Side-chain changes in a minibinder against ARL4A

The starting design is a 75-residue, three-helix minibinder, and it has no reliably predicted way of sitting on its target, ADP-ribosylation factor-like protein 4A (ARL4A). All structures and outcomes here are computed predictions, untested by experiment.

Target: MGNGSSDHHSLFPCLPSFQALHIVILGLDSAGKTTVLYRLRFNEFVNTVPTKGFNTEKIKVSVKGSRQTVSFHFWDVGGQEKLRPLWRSYTRCADGIVFVVDSVDTDRIEEAKTELHKITRLAENQGVPVLVVANKQDLRNSLSLSDTESLLALGELSSATPWHLQPACAIIGEGLQEGLQKLHAMIMKRRKTQRQQKKKRCCNKSGNYKV

Starting design: QSEEEYDAYIEKFGREAILFWQAVLKYPNDPARLKRELEAIVRRQHAILRKYADFDTEIMQYIIEGHEKAIASIQ

Backbone model:
Amino acid sequence: MGNGSSDHHSLFPCLPSFQALHIVILGLDSAGKTTVLYRLRFNEFVNTVPTKGFNTEKIKVSVKGSRQTVSFHFWDVGGQEKLRPLWRSYTRCADGIVFVVDSVDTDRIEEAKTELHKITRLAENQGVPVLVVANKQDLRNSLSLSDTESLLALGELSSATPWHLQPACAIIGEGLQEGLQKLHAMIMKRRKTQRQQKKKRCCNKSGNYKV
Amino acid sequence: QSEEEYDAYIEKFGREAILFWQAVLKYPNDPARLKRELEAIVRRQHAILRKYADFDTEIMQYIIEGHEKAIASIQ
């Protein structure tokens, strides 16, 4: 399969390995987003003076099947209703979204569904991979993954929106590294597809001039 | 150029972004003061992007644009 464009496809291979993938952590105000961020940070050693509030954090992650580490920059923005309008400022051109859901707070699952679909339907967020973290799975009354998938209507997300539902317990750290591996894979697959589509459009543009 | 410079860039920009939404919570009943504080934050964010222009700034630029739109909506 010969896509003959060679000139301008290399922008992403030139980035230094220490430049971060930008990830926005979203979720309702009780979902456990801060605990997720602290657990991820704890496992990666924070080697700088901690910032107050810990709403952002750079974390180096070893990716399964790779000899390289990947730097993730997490943006943990507030989940209170009056803060949600700021979410779109942070998701624009983000490499991925982590959406944290409280698996035992069934009273708010419909509200979580509404916010998840709202943010993923924005035109500027089309195709941005979404890791849905079903947090607090260690608790007895947590929703099953099947129920969580149905109640959040994940099957109704656009076919262009890659997603993965990951069970997790942020308090003990279970599930988070597996979730990050899936998120990273979705991000890399999207970047590969974007490079191939960019090459295809350049070839089509050149070939549109006929006689 | 270095990882240390990149880390400083991310930390400085992130700190200003945190201050932005903290200010939104702090001044719900003083729109003139809120607007002044947010404008100062955005000016510092632009300065950070200029200082670190050699790094990829695309997401930070869109964050600033969103902050500017939020400021414009303050009455």

Each mutant is made from, and compared with, the best design so far, which I call the parent. Changes are always in the binder.

The first change is I18->G in helix 1. With the parent's placement uncertain, I18 has no contacts to assign. The prediction places this mutant about level with the parent, so I18 stays. The glycine only grazes target F54, and the lost side chain appears to matter little in this background.

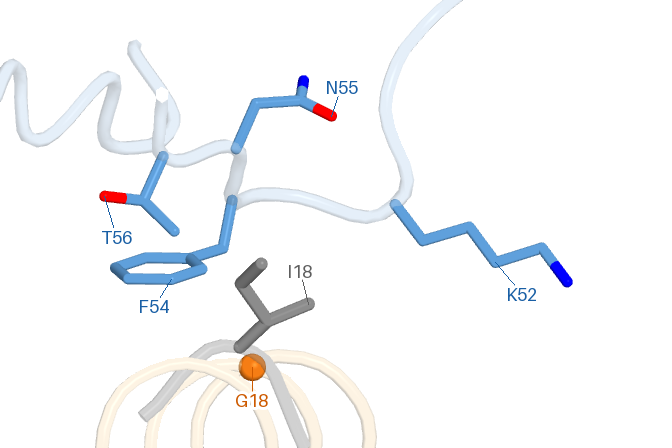
I18->G, with the old side chain in gray, the new residue in orange, and target K52, F54, N55 and T56 in blue. In every panel, a dashed line is a polar contact in that particular model; a bond that most other predictions lack is treated as absent in the text.

E3->K reverses a charge near the start of helix 1, where the glutamate has no established partner. Predicted affinity sinks below the parent's. The mutant has no dependable placement either, so contacts cannot explain the drop.

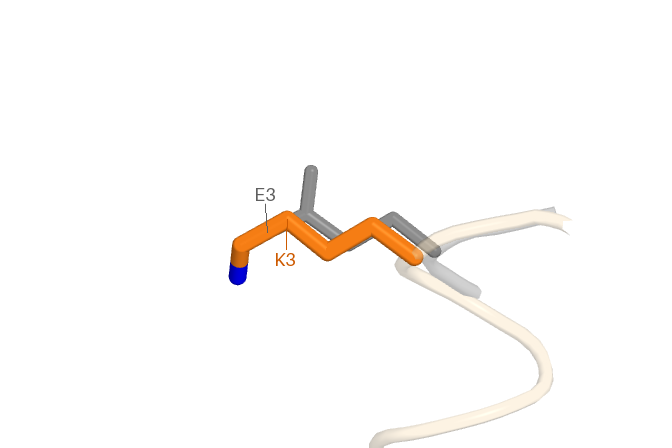
E3->K, with the old binder laid onto the new pose and no target residue near enough to draw.

I63->L moves a branch point in a helix 3 side chain whose contacts are also unresolved. Given this change, the binder is expected to bind worse. Its position remains uncertain, though with size and hydrophobicity conserved, shape may be what matters.

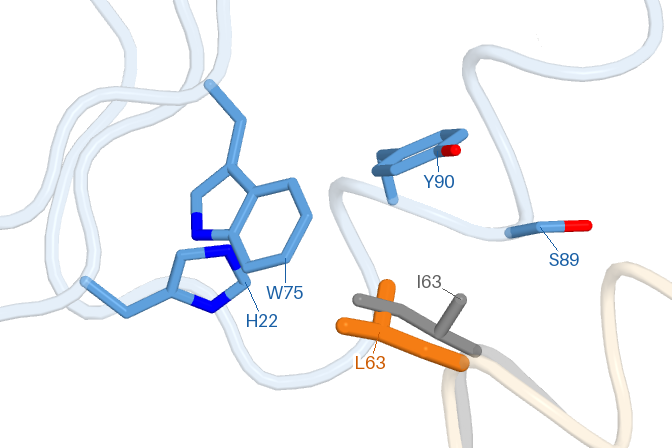
I63->L, shown with target H22, W75, S89 and Y90.

D7->L replaces a helix 1 acid, with no known partner, by a hydrophobic residue. The modelled effect is to weaken binding. No clear binding mode emerges to show what the aspartate contributes.

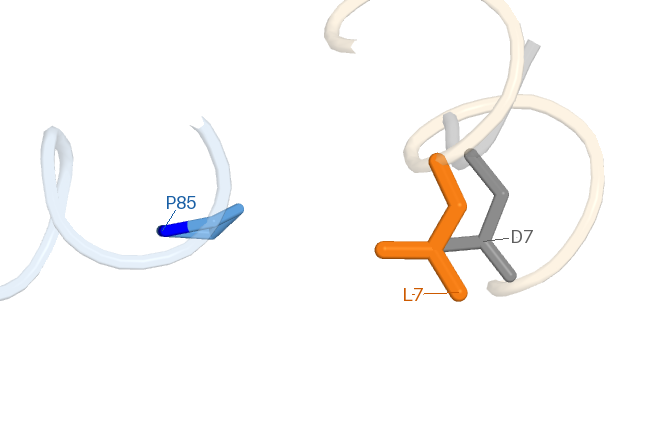
D7->L and target P85, with the old binder laid onto the new pose.

I59->L swaps another helix 3 isoleucine of undetermined contacts for its isomer. It ranks below the parent in predicted binding. The complex is still ill defined and offers no structural reason.

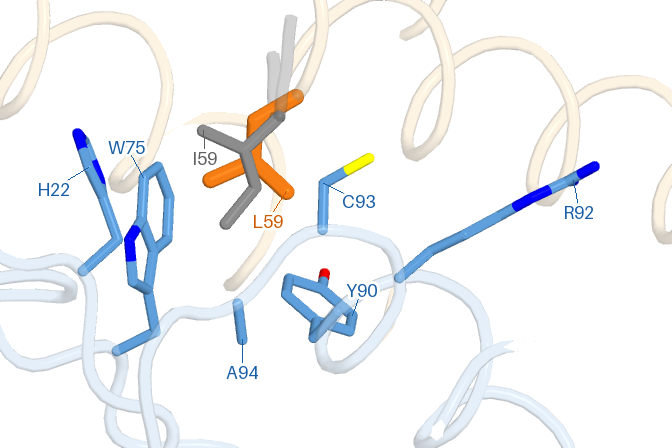
I59->L among target H22, W75, Y90, R92, C93 and A94.

D7->T puts a small, neutral, polar residue in place of the same helix 1 aspartate. Computed affinity falls below the parent's, again without a trustworthy placement. Since leucine and threonine both lose, the negative charge may be useful here.

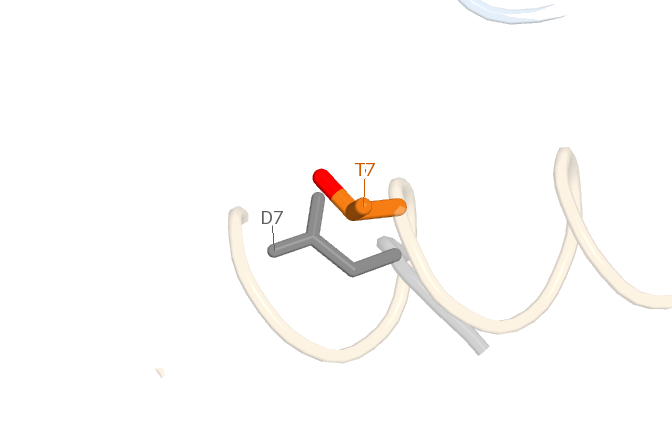
D7->T, with the old binder laid onto the new pose and no target residue within drawing range.

I63->Y puts an aromatic ring on helix 3, where the isoleucine's partners remain unknown. The binder is predicted to bind worse with it, and still does not settle on the target. Together with the leucine result, this hints at a preference for isoleucine's shape.

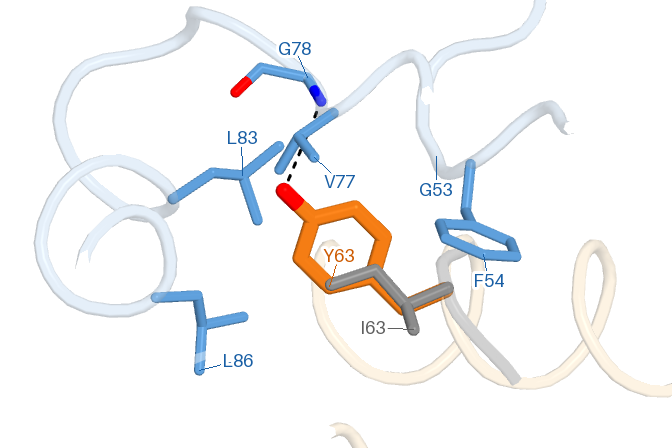
I63->Y and target G53, F54, V77, G78, L83 and L86, with the old binder laid onto the new pose.

Y62->V trades a helix 3 ring, its contacts undefined, for a short branched side chain. This weakens predicted binding. The placement stays doubtful, so lost surface area and valine's modest helix propensity are only possible explanations.

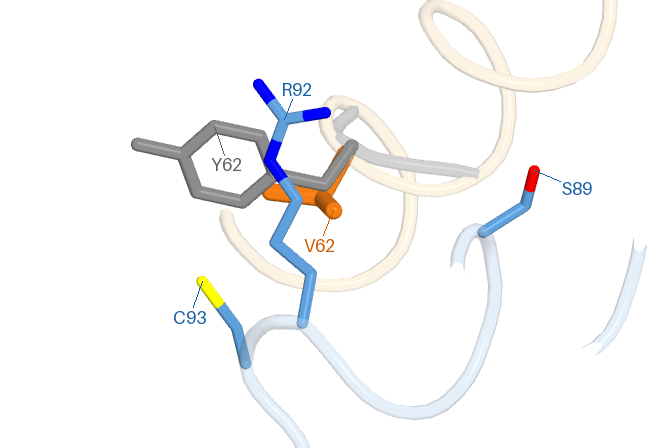
Y62->V beside target S89, R92 and C93.

I59->M gives helix 3 a longer, unbranched side chain where isoleucine has no assignable contacts. The prediction puts this mutant far above the parent, and it becomes the new parent. The binder now has a defined seat, with M59 against H22 and W75 on the target's strands. Methionine probably reaches these rings in a way that the shorter isoleucine and leucine cannot.

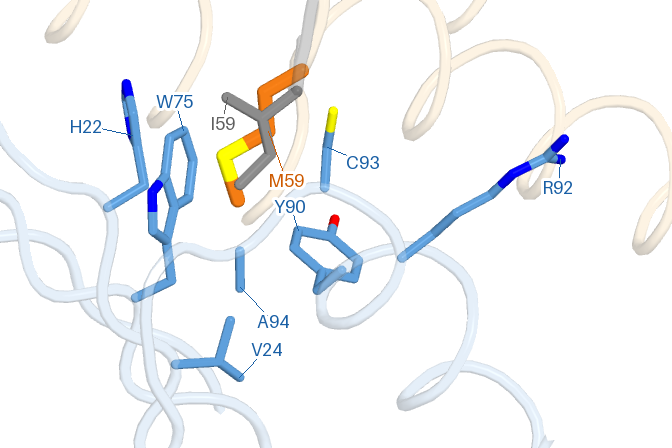
I59->M among target H22, V24, W75, Y90, R92, C93 and A94.

Y62->D changes a helix 3 tyrosine that now lies against target loop residues R92 and C93. Predicted affinity drops far below the parent's. The aspartate still touches R92 and forms a salt bridge with it, but loses C93. A charge pair, which must compete with water, seems a poor substitute for the ring's broad packing.

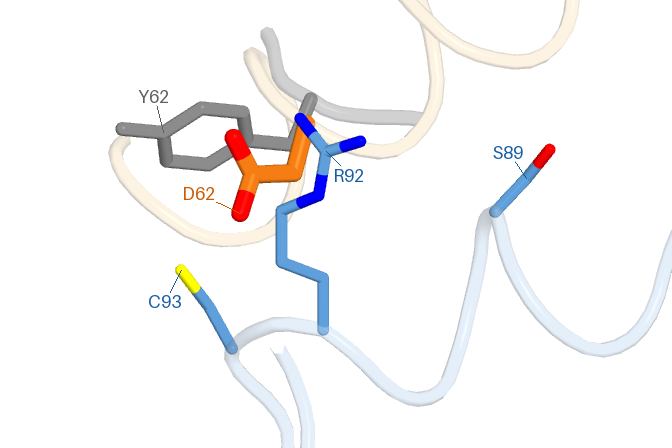
Y62->D beside target S89, R92 and C93.

F20->S removes a helix 1 ring that rests on L86, in a target helix. With serine, the binder is expected to bind worse. S20 makes no lasting target contact, and hydrogen bonds disappear elsewhere, from binder Y6 to the target A20 backbone and from binder H67 to target Y90. The phenylalanine may both cover L86 and steady the whole binder.

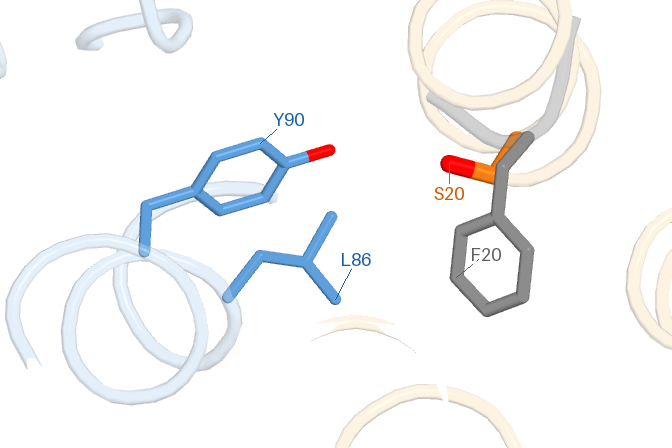
F20->S, shown with target L86 and Y90.

G66->Y adds a large side chain to helix 3 where glycine just brushes target S89. The computed effect is to weaken binding greatly. The binder loses its defined seat altogether, which suggests that the helix passes too close to the target here to accommodate a ring.

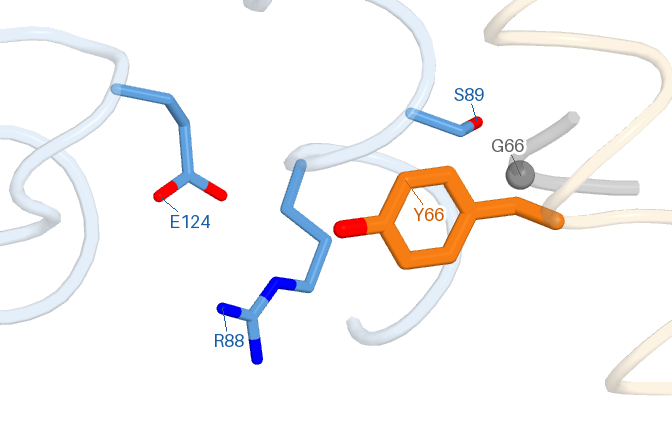
G66->Y, shown with target R88, S89 and E124.

H67->N alters a helix 3 histidine that leans on target Y90 and hydrogen bonds to it. Predicted binding comes out about level, and the parent is kept. The asparagine makes only glancing contact with target L86, so the histidine's interactions with Y90 appear dispensable.

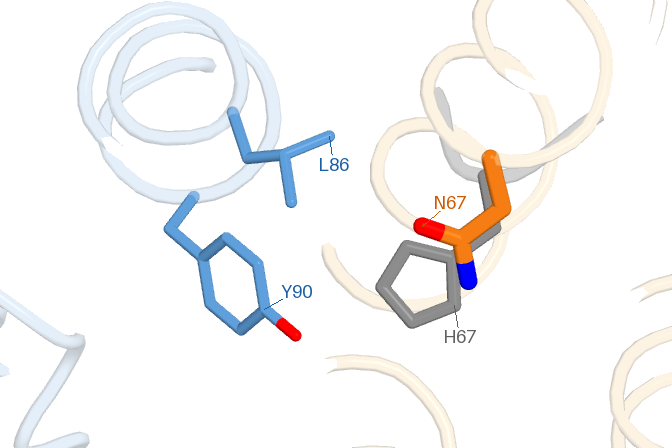
H67->N, shown with target L86 and Y90.

A70->Y enlarges a residue late in helix 3 that scarcely reaches target L86. Modelled affinity rises above the parent's, and the change is carried forward alongside M59. Y70 packs against L86, and binder L25 gains contact with target Q80. The ring probably covers hydrophobic surface that alanine leaves open, just one helical turn from where tyrosine is so costly.

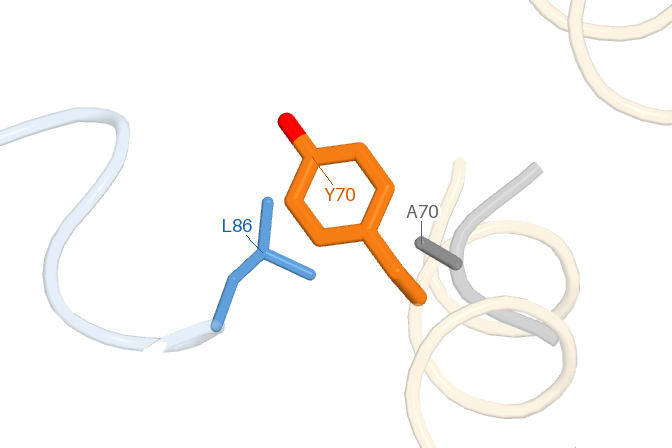
A70->Y beside target L86.

M59->W puts an indole in place of the methionine lying on target H22 and W75. The binder is predicted to bind about as well as before, so M59 stays. Tryptophan keeps both partners, adds target C93 and A94, and hydrogen bonds to the backbone of target Y90 and R92. However, binder Y6 loses its hydrogen bond to target H22, and binder E58 comes off target C93. Tryptophan seems to have the necessary reach too, with its local gains offset elsewhere.

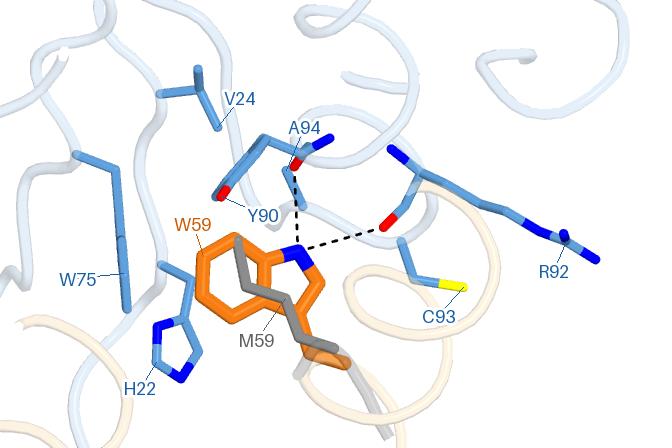
M59->W among target H22, V24, W75, Y90, R92, C93 and A94.

L25->Q makes a helix 1 residue polar where leucine sits against target Q80 and L83. This sharply weakens predicted binding. Glutamine only skims those residues, and binder V24 loses its packing against L83, although M59 picks up target A94. An amide is probably poor cover for the hydrophobic L83.

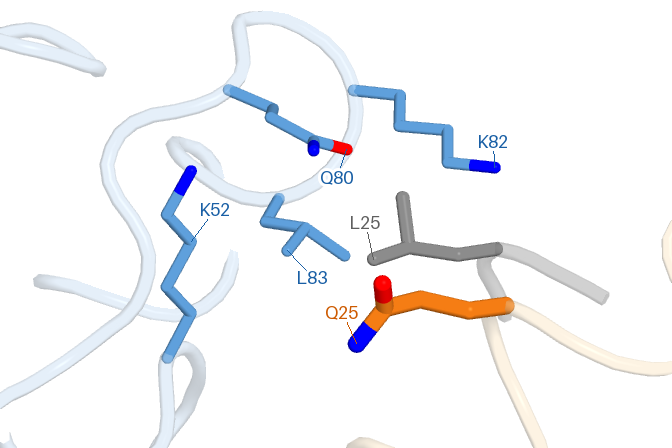
L25->Q, shown with target K52, Q80, K82 and L83.

L25->F replaces the same leucine, on target Q80 and L83, with an aromatic residue. The prediction places it below the parent. Phenylalanine keeps both contacts and adds target K52 and K82, but binder F20 comes off target L86 and binder V24 off L83. The bulkier ring may lift its neighbours away. Taken with glutamine, this suggests that the site needs a nonpolar side chain of moderate size.

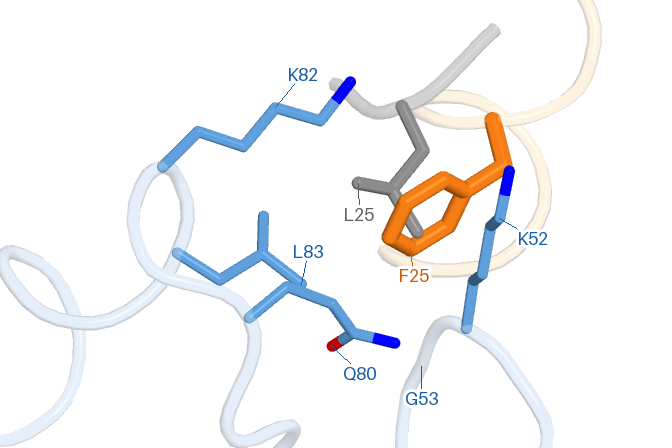
L25->F, shown with target K52, G53, Q80, K82 and L83.

W21->Q changes a helix 1 tryptophan that contacts target V77, G78, L83, L86 and Y90 and hydrogen bonds to Y90. Predicted affinity rises above the parent's, and the change is kept. Glutamine holds on to V77 and L83 and hydrogen bonds to the backbone of G78 in a target loop. Binder I63 gains packing against target W75, while binder E3 loses a salt bridge to target K60 and binder H67 stops packing against Y90. The slimmer residue may satisfy a backbone polar group while letting helix 3 settle toward W75.

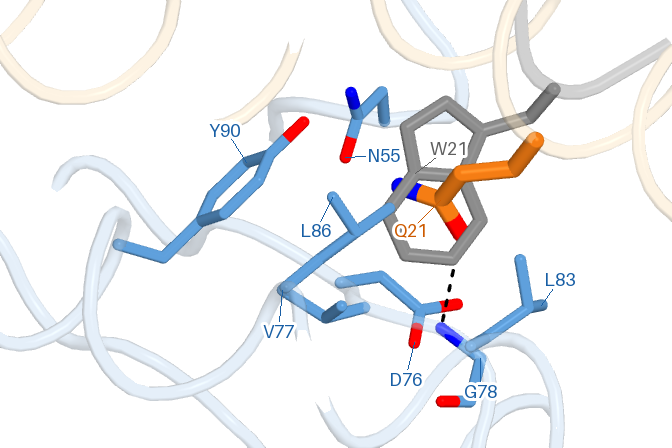
W21->Q among target N55, D76, V77, G78, L83, L86 and Y90.

The best design overall is W21->Q + I59->M + A70->Y. It has a confidently modelled interface and is predicted to bind far better than the start.

Final design: QSEEEYDAYIEKFGREAILFQQAVLKYPNDPARLKRELEAIVRRQHAILRKYADFDTEMMQYIIEGHEKYIASIQ

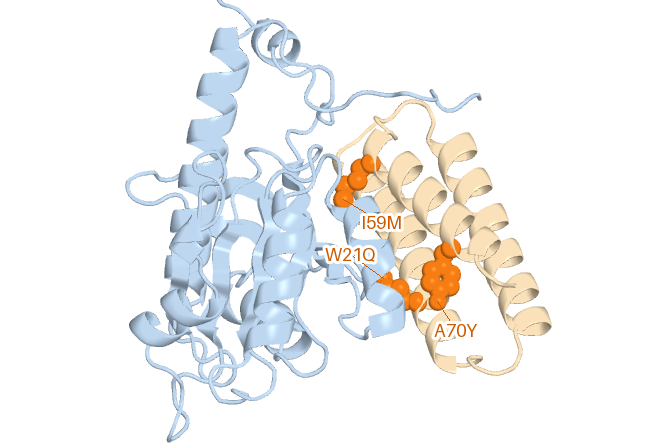
The whole final complex, with the target pale blue, the binder pale orange, and side chains that differ from the start as orange spheres.

What the predictions favor on this target is nonpolar cover for two neighbouring surfaces. One is the strand face around target H22 and W75. Binder position 59 needs reach there, from methionine or tryptophan rather than isoleucine or leucine, while binder I10, F13, M60 and I63 also gather around W75. The other is the target helix bearing L83 and L86, which is best served by leucine at binder position 25, with V24 beside it, and by aromatic rings at 20 and 70.

Around those surfaces, the predictions favor glutamine at 21 to meet the target G78 backbone and tyrosine at 62 against target R92 and C93. They also favor keeping the binder acids E3 and D7, both of which pair with target K58 in the final model. Binder helix 2 rests on target Y209, but no mutant tests that contact.

The changes to avoid, by these predictions, are a bulky ring at 66, a polar or oversized residue at 25, and small replacements for the rings at 20 and 62. Positions 18 and 67 each tolerate the one change tried. Judge any added contact by what happens to the rest of the interface, since a larger side chain can touch more of the target with no gain in predicted binding.